# A nanobody against DNA polymerase III subunit psi

The nanobody covers a mostly helical surface of the gammaproteobacterial DNA polymerase III subunit psi, where hydrophobic side chains lie among charged ones.

Target: MTTRRDWQLQQLGITQWSLRRPGALQGEIAISIPAHIRLVMVAEEPPALTEPLVSDILRALTLTPDQVLQVTPERVAMLPQGSRCNSWRLGTEEPLLLEGAQVTTPGLDELRANPAARAALWQQICTHEHDFFPSRE

Starting nanobody: QVQLVETGGGLVQPGGSLRLSCAASGFYFEFAPMGWARQVPGKGLEWVSRINALGRTTYQDSVKGRFTISRDNAKSTVYLQMNSLKPEDTAVYYCAKEQYDGGIPSTLWGQGTQVTVSS

In silico complex, binder last:
């Protein structure tokens, strides 16, 4: 049986994530964003990072799958408030309290089918070019 | 099925110009970093130019100022304008798509087009 915590550990490996758990009736544990993570993806049903469209977007951002942390909207509050990490809200507009670039898109089915949605994603990336590509040149 | 098809090669005199085209299909071209590499006979494969999804370009030093890479996302095509050609530019030129294969950096190559610069 896969819990959300187990799912997160499976996505990132287990050694960098705390195994500490809050009490059963308390709030959810705070989750550190490991130092190698460069993008937080928020989705109701996070896709495999090898999905062709996702993989192409990550390649365009010069990110490897191991640099991506996936969370569901219900668990956004577990992230460290005010941390600096770029984020992508895929098919959700759940508020994020992260610093850095925040891009928002519809879900993958709409992105696959709609060139305008893909163009809108690209416009957001260009607007935040310095956050996604911090090298000046 | 991802496909990269190069055209525009041929025989040209020193100082001449050629424009290579690479028609791409089977992927979301607008996100793909693309490039050109060349295989000089008797030497290894070397990168010539790259263009990322933002349109930022890089060039091998020996072609800077002479070659220009560009892309047309509406036509899913990447171009290499080659000016002031020299005999040492003689090579098979390959279109390239940079990607991940199982999360690992990988390059997909086209079939190549011959460029010969000769009197």
């Amino acid at each position: 049986m896969t819990t959300r915590r187990d799912w997160q550990l499976q996505q990132l490996g287990i050694t960098q994530w705390s195994l500490r758990r809050p009490g059963a009736l308390q709030g959810e544990i705070a989750i550190s964003i490991p130092a190698h993570i460069r993008l937080v993806m928020v989705a109701e049903e996070p896709p495999a990072l090898t999905e062709p469209l996702v993989s192409d977007i990550l390649r365009a951002l010069t990110l490897t799958p191991d640099q991506v942390l996936q969370v569901t909207p219900e668990r956004v509050a577990m992230l460290p408030q005010g941390s600096r990490c770029n984020s992508w809200r895929l098919g959700t507009e759940e508020p994020l309290l992260l610093e850095g670039a925040q891009v928002t898109t519809p879900g993958l089915d709409e992105l696959r089918a709609n060139p305008a949605a893909r163009a809108a994603l690209w416009q957001q990336i260009c607007t935040h070019e310095h956050d996604f590509f911090p090298s000046r040149e | 099925q991802v496909q990269l098809v190069e055209t525009g090669g041929g025989l040209v005199q020193p100082g001449g110009s050629l424009r290579l085209s690479c028609a791409a299909s089977g992927f979301y071209f607008e996100f793909a970093p693309m490039g050109w590499a060349r295989q000089v006979p008797g030497k290894g494969l070397e990168w010539v130019s790259r263009i990322n999804a933002l349109g930022r370009t890089t060039y091998q030093d020996s072609v800077k100022g002479r070659f220009t890479i560009s892309r047309d996302n509406a036509k899913s095509t990447v171009y290499l304008q080659m000016n002031s050609l020299k005999p040492e530019d003689t090579a098979v030129y390959y279109c390239a798509k940079e990607q991940y294969d199982g999360g690992i950096p990988s390059t997909l190559w086209g079939q190549g087009t011959q460029v010969t610069v000769s009197s």

All structures and outcomes here come from comparing computed predictions, not from measurement. Numbering is sequential along each chain, rather than by an antibody scheme. Substituted residues belong to the nanobody, and the partners they touch belong to the target. Each round alters the baseline, the best design so far.

## Tyrosine 100 to phenylalanine

Problem: Tyr100 in CDR3 lies against Leu58, Arg59, Leu63 and Thr64 and hydrogen-bonds to the Leu63 backbone. Is phenylalanine a predicted gain, loss or wash?

Solution: A large loss. No reliable complex emerges, probably because the missing hydroxyl supplies that hydrogen bond.

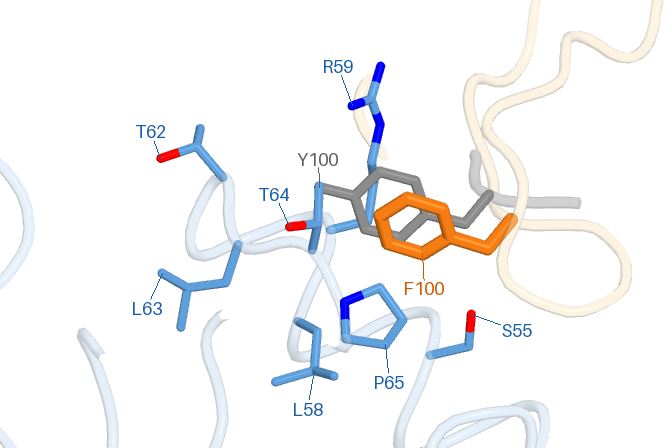
Tyrosine 100 (gray) to phenylalanine (orange), with target residues including Leu58, Arg59 and Leu63 in blue. Dashes in these pictures mark polar contacts in a single prediction; only those that persist from model to model count as bonds in the text.

## Leucine 54 to histidine

Problem: Leu54 in CDR2 touches Trp122, Cys126, Glu129 and Phe133. Does histidine tighten or loosen the modelled complex?

Solution: It loosens it. Histidine keeps Trp122 and Phe133 and hydrogen-bonds to Glu129, but loses Cys126. This largely hydrophobic patch seems to prefer a nonpolar partner.

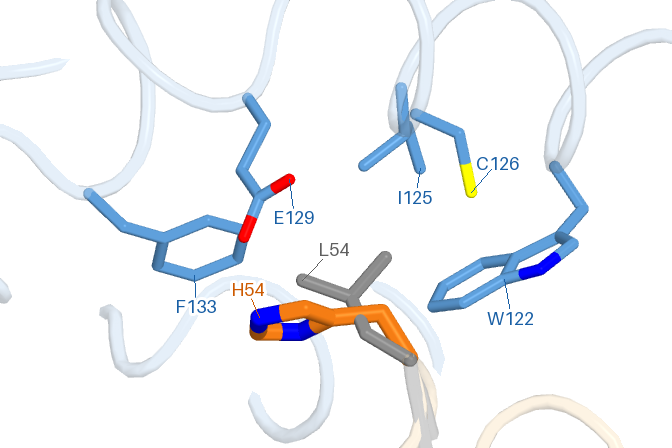
Leucine 54 to histidine, with target Trp122, Cys126, Glu129 and Phe133.

## Tyrosine 28 to glycine

Problem: Tyr28 in CDR1 rests on Leu53, Arg112 and Arg118. Does glycine give the target a stronger predicted partner?

Solution: No, a far weaker one. The nanobody's placement becomes uncertain, plausibly because no ring remains to cover the leucine and arginines.

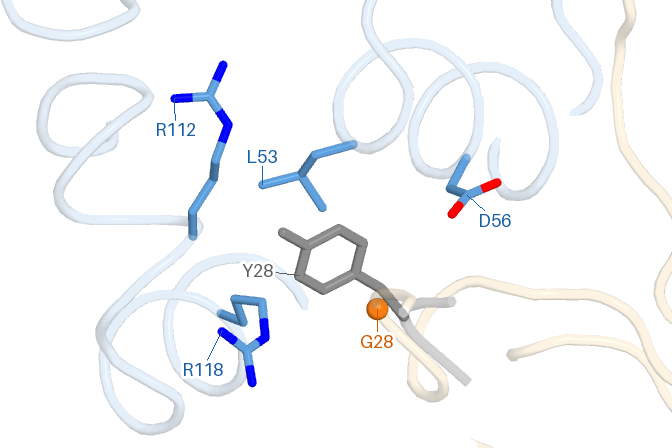
Tyrosine 28 to glycine, with target Leu53, Arg112 and Arg118.

## Tyrosine 100 to glycine

Problem: Tyr100 combines its bond to Leu63 with packing around Leu58 and Arg59. Is glycine a computed gain, loss or wash?

Solution: A large loss, leaving no dependable binding arrangement. Glycine removes both ring and hydroxyl, and may also make the loop floppier.

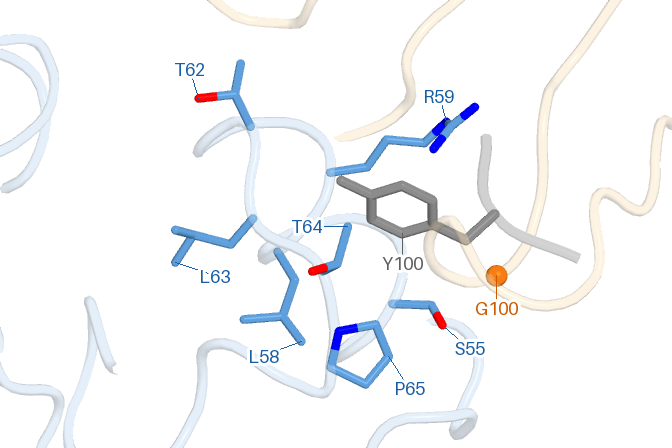
Tyrosine 100 to glycine, with target Leu58, Arg59 and Leu63.

## Glutamine 99 to glutamate

Problem: Gln99 in CDR3 only grazes Arg59. Does glutamate tighten or loosen the predicted complex?

Solution: It loosens it greatly, and the docking becomes unreliable. So faint a contact does not explain the result.

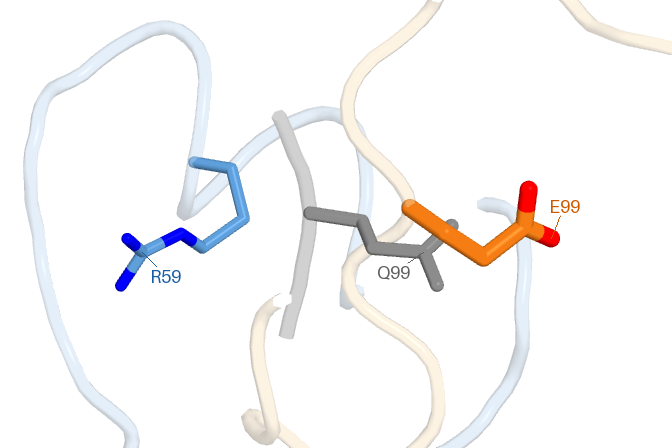
Glutamine 99 to glutamate, with target Arg59.

## Tyrosine 28 to lysine

Problem: Tyr28 covers Leu53, Arg112 and Arg118. Is lysine expected to make a stronger partner than the baseline?

Solution: No, a much weaker one, with no settled position. Lysine lacks the ring, and the two arginines may repel its positive charge.

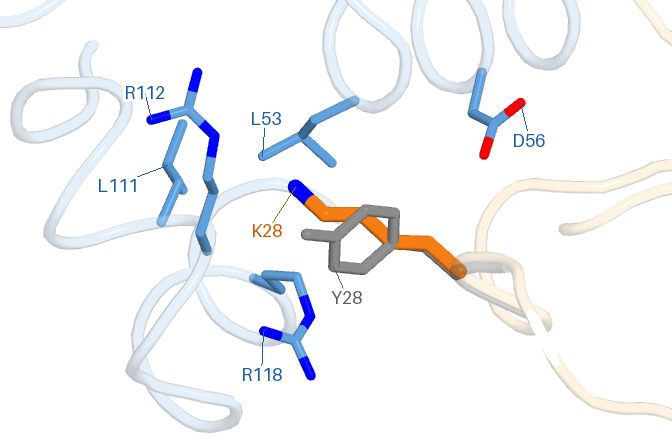
Tyrosine 28 to lysine, overlaid on the baseline pose, with target Leu53, Arg112 and Arg118.

## Glutamate 30 to phenylalanine

Problem: Glu30 in CDR1 forms a salt bridge with Arg118. Is phenylalanine a predicted gain, loss or wash?

Solution: A loss. The ring meets Ala119 and Trp122 but gives up Arg118. Perhaps it is too rigid to engage all three.

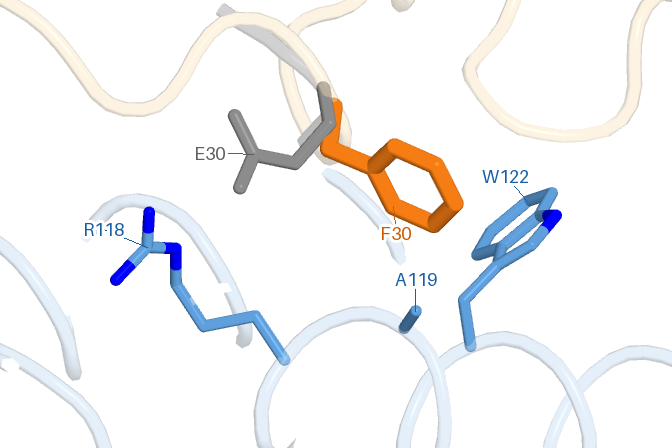
Glutamate 30 to phenylalanine, with target Arg118, Ala119 and Trp122.

## Phenylalanine 31 to tyrosine

Problem: Phe31 in CDR1 nestles among Leu53, Asp56, Ile57, Arg118, Leu121 and Trp122. Does tyrosine tighten or loosen the modelled complex?

Solution: It loosens it severely, and no convincing fit remains. This mostly hydrophobic pocket probably cannot accommodate an added hydroxyl.

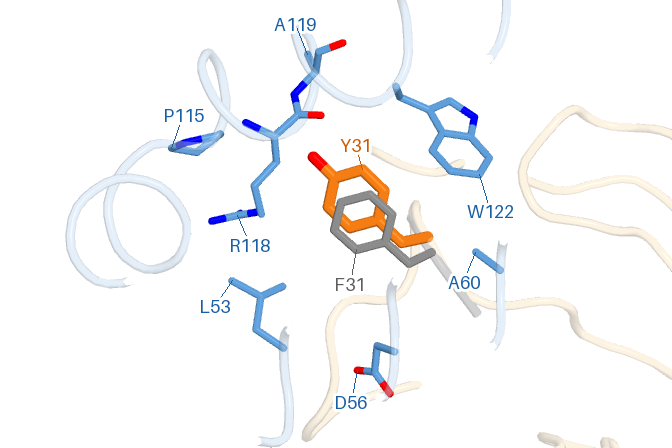
Phenylalanine 31 to tyrosine, overlaid on the baseline pose, with target Leu53, Asp56, Arg118 and Trp122.

## Proline 33 to glutamate

Problem: Pro33 in CDR1 leans on Arg59. Does glutamate give the target a stronger predicted partner?

Solution: Yes, and it joins the baseline. Glu33 forms a salt bridge with Arg59, while nanobody Glu98 loses its own bridge to that arginine and nanobody Leu54 leaves Cys126. Position 33 may be the better place from which to pair with this charge.

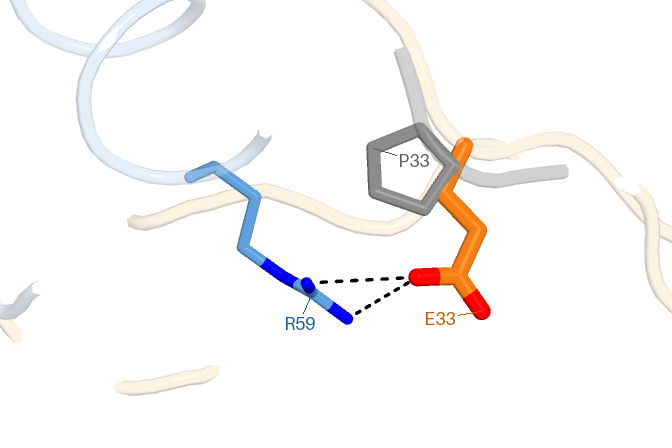
Proline 33 to glutamate, with target Arg59.

## Glutamate 98 to threonine

Problem: Glu98 in CDR3 now only brushes Arg59. Is threonine a computed gain, loss or wash?

Solution: A large loss, with no trustworthy complex. The contact alone cannot explain this, though glutamate may support the loop's shape or the local charge balance.

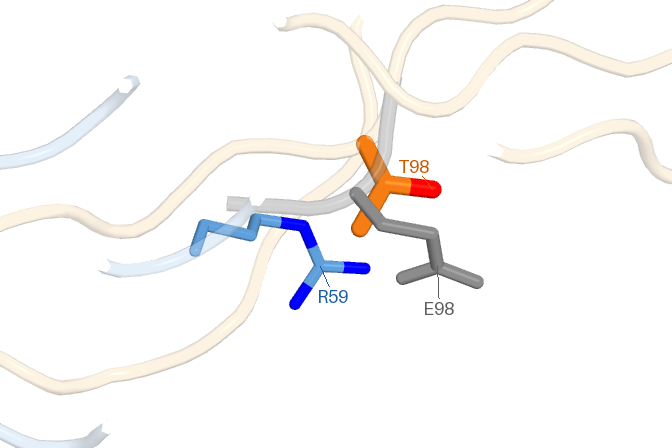
Glutamate 98 to threonine, with target Arg59.

## Lysine 97 to asparagine

Problem: Lys97 in CDR3 makes a salt bridge with Asp56. Does asparagine tighten or loosen the predicted complex?

Solution: It loosens it sharply, leaving the nanobody's position in doubt. A short, neutral side chain presumably cannot replace the charge pair.

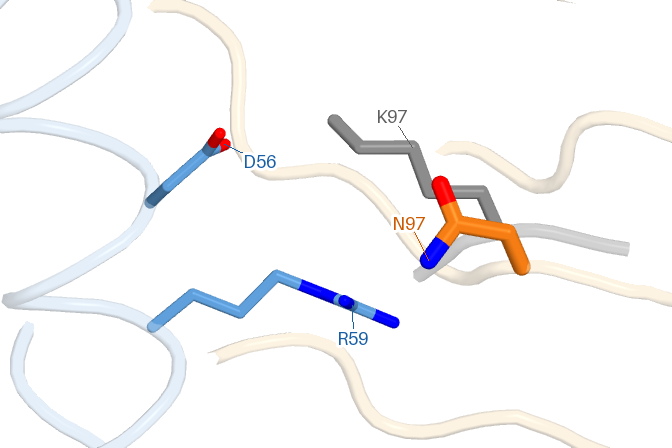
Lysine 97 to asparagine, with target Asp56 and Arg59.

## Phenylalanine 31 to methionine

Problem: Phe31 occupies the pocket lined by Leu53, Asp56, Ile57, Arg118, Leu121 and Trp122. Is methionine expected to make a stronger partner?

Solution: No, a weaker one. Methionine retains only Ile57, Arg118 and Trp122, although nanobody Leu54 regains Cys126. The slimmer chain seems to underfill the pocket.

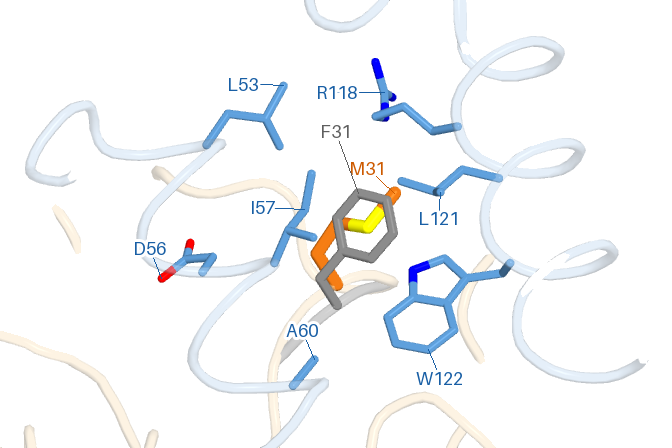
Phenylalanine 31 to methionine, with target Leu53, Ile57, Leu121 and Trp122.

## Glutamate 30 to methionine

Problem: Glu30 still pairs with Arg118. Is methionine a predicted gain, loss or wash?

Solution: A gain, carried forward with Glu33. Methionine lies along Arg118, Ala119 and Trp122. Its flexibility probably lets it reach phenylalanine's partners without leaving the arginine, outweighing the lost salt bridge.

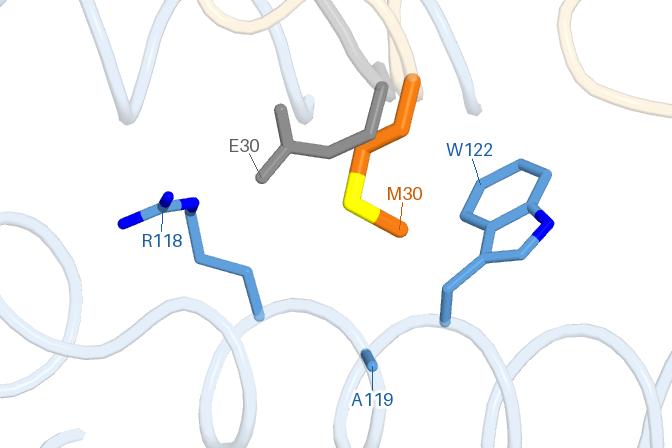
Glutamate 30 to methionine, with target Arg118, Ala119 and Trp122.

## Tyrosine 28 to arginine

Problem: In this baseline, Tyr28 contacts Leu53 and Arg118. Does arginine tighten or loosen the modelled complex?

Solution: It loosens it greatly, and no clear binding mode appears. As with lysine, losing the ring and adding positive charge near target arginines are likely causes.

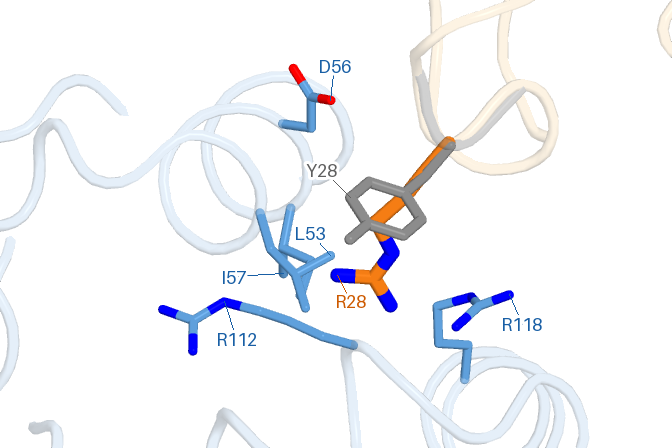
Tyrosine 28 to arginine, overlaid on the baseline pose, with target Leu53, Arg112 and Arg118.

## Glycine 102 to tyrosine

Problem: Gly102 in CDR3 scarcely reaches Thr50. Does tyrosine give the target a stronger predicted partner?

Solution: No, a roughly equivalent one, so glycine stays. Tyrosine also just skims Thr50, suggesting that this position lies at the interface's edge.

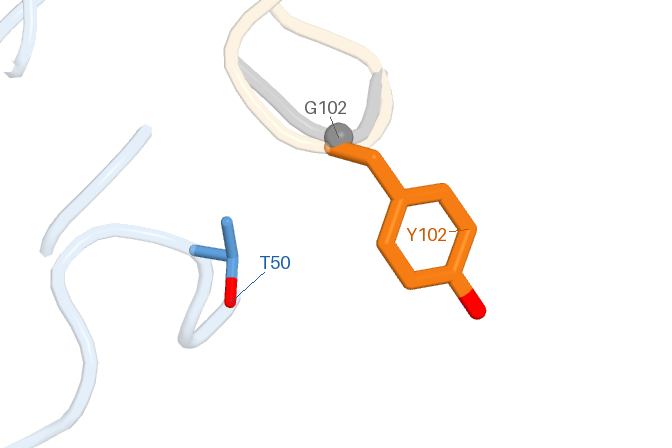
Glycine 102 to tyrosine, with target Thr50.

## Alanine 53 to leucine

Problem: Nanobody Ala53 in CDR2 sits against Trp122. Is leucine a computed gain, loss or wash?

Solution: A gain, and it is kept. Leucine reaches Ala60, Ile125 and Phe133, apparently filling spare hydrophobic space, and its backbone hydrogen-bonds to Trp122, as alanine's does in the starting design. Elsewhere in the nanobody, Leu54 picks up Ile125 and Cys126, Glu98 settles against Arg59, and Phe31 loses Asp56.

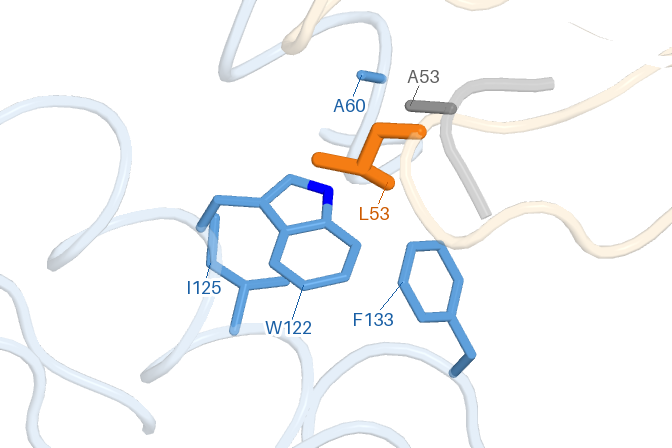
Alanine 53 to leucine, with target Ala60, Trp122, Ile125 and Phe133.

## What this target wants from a binder

The best design combines proline 33 to glutamate, glutamate 30 to methionine and alanine 53 to leucine. It is predicted to be a far better partner than the start, with a confidently modelled interface.

Final nanobody: QVQLVETGGGLVQPGGSLRLSCAASGFYFMFAEMGWARQVPGKGLEWVSRINLLGRTTYQDSVKGRFTISRDNAKSTVYLQMNSLKPEDTAVYYCAKEQYDGGIPSTLWGQGTQVTVSS

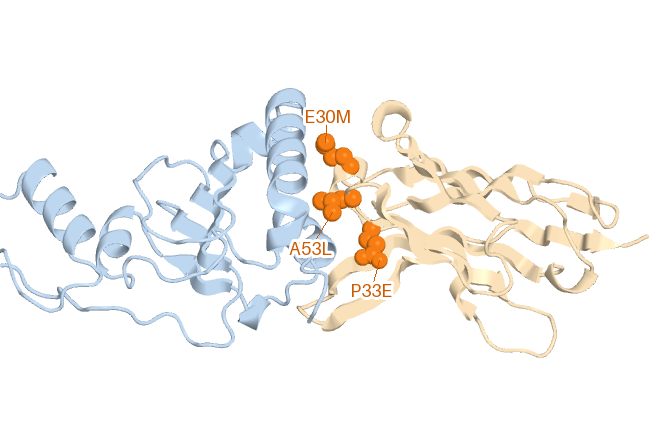
The final complex, with the target pale blue, the nanobody pale orange and the substituted side chains as orange spheres.

The predictions favor nonpolar side chains around target Trp122: phenylalanine at nanobody position 31, flexible methionine at 30, and leucines at 53 and 54. They also favor tyrosine at 28, apparently for its ring, and at 100, where the hydroxyl bonds to the target backbone.

Among charges, they favor nanobody Lys97 opposite target Asp56, and nanobody Glu33 and Glu98 opposite target Arg59. Nanobody Arg56 also pairs with target Glu129, though no round tests it.

In the nanobody, the predictions argue against glycine or a positive charge at 28, phenylalanine at 30, tyrosine or methionine at 31, and histidine at 54. In CDR3 they disfavor asparagine at 97, threonine at 98, glutamate at 99 and losing the hydroxyl at 100.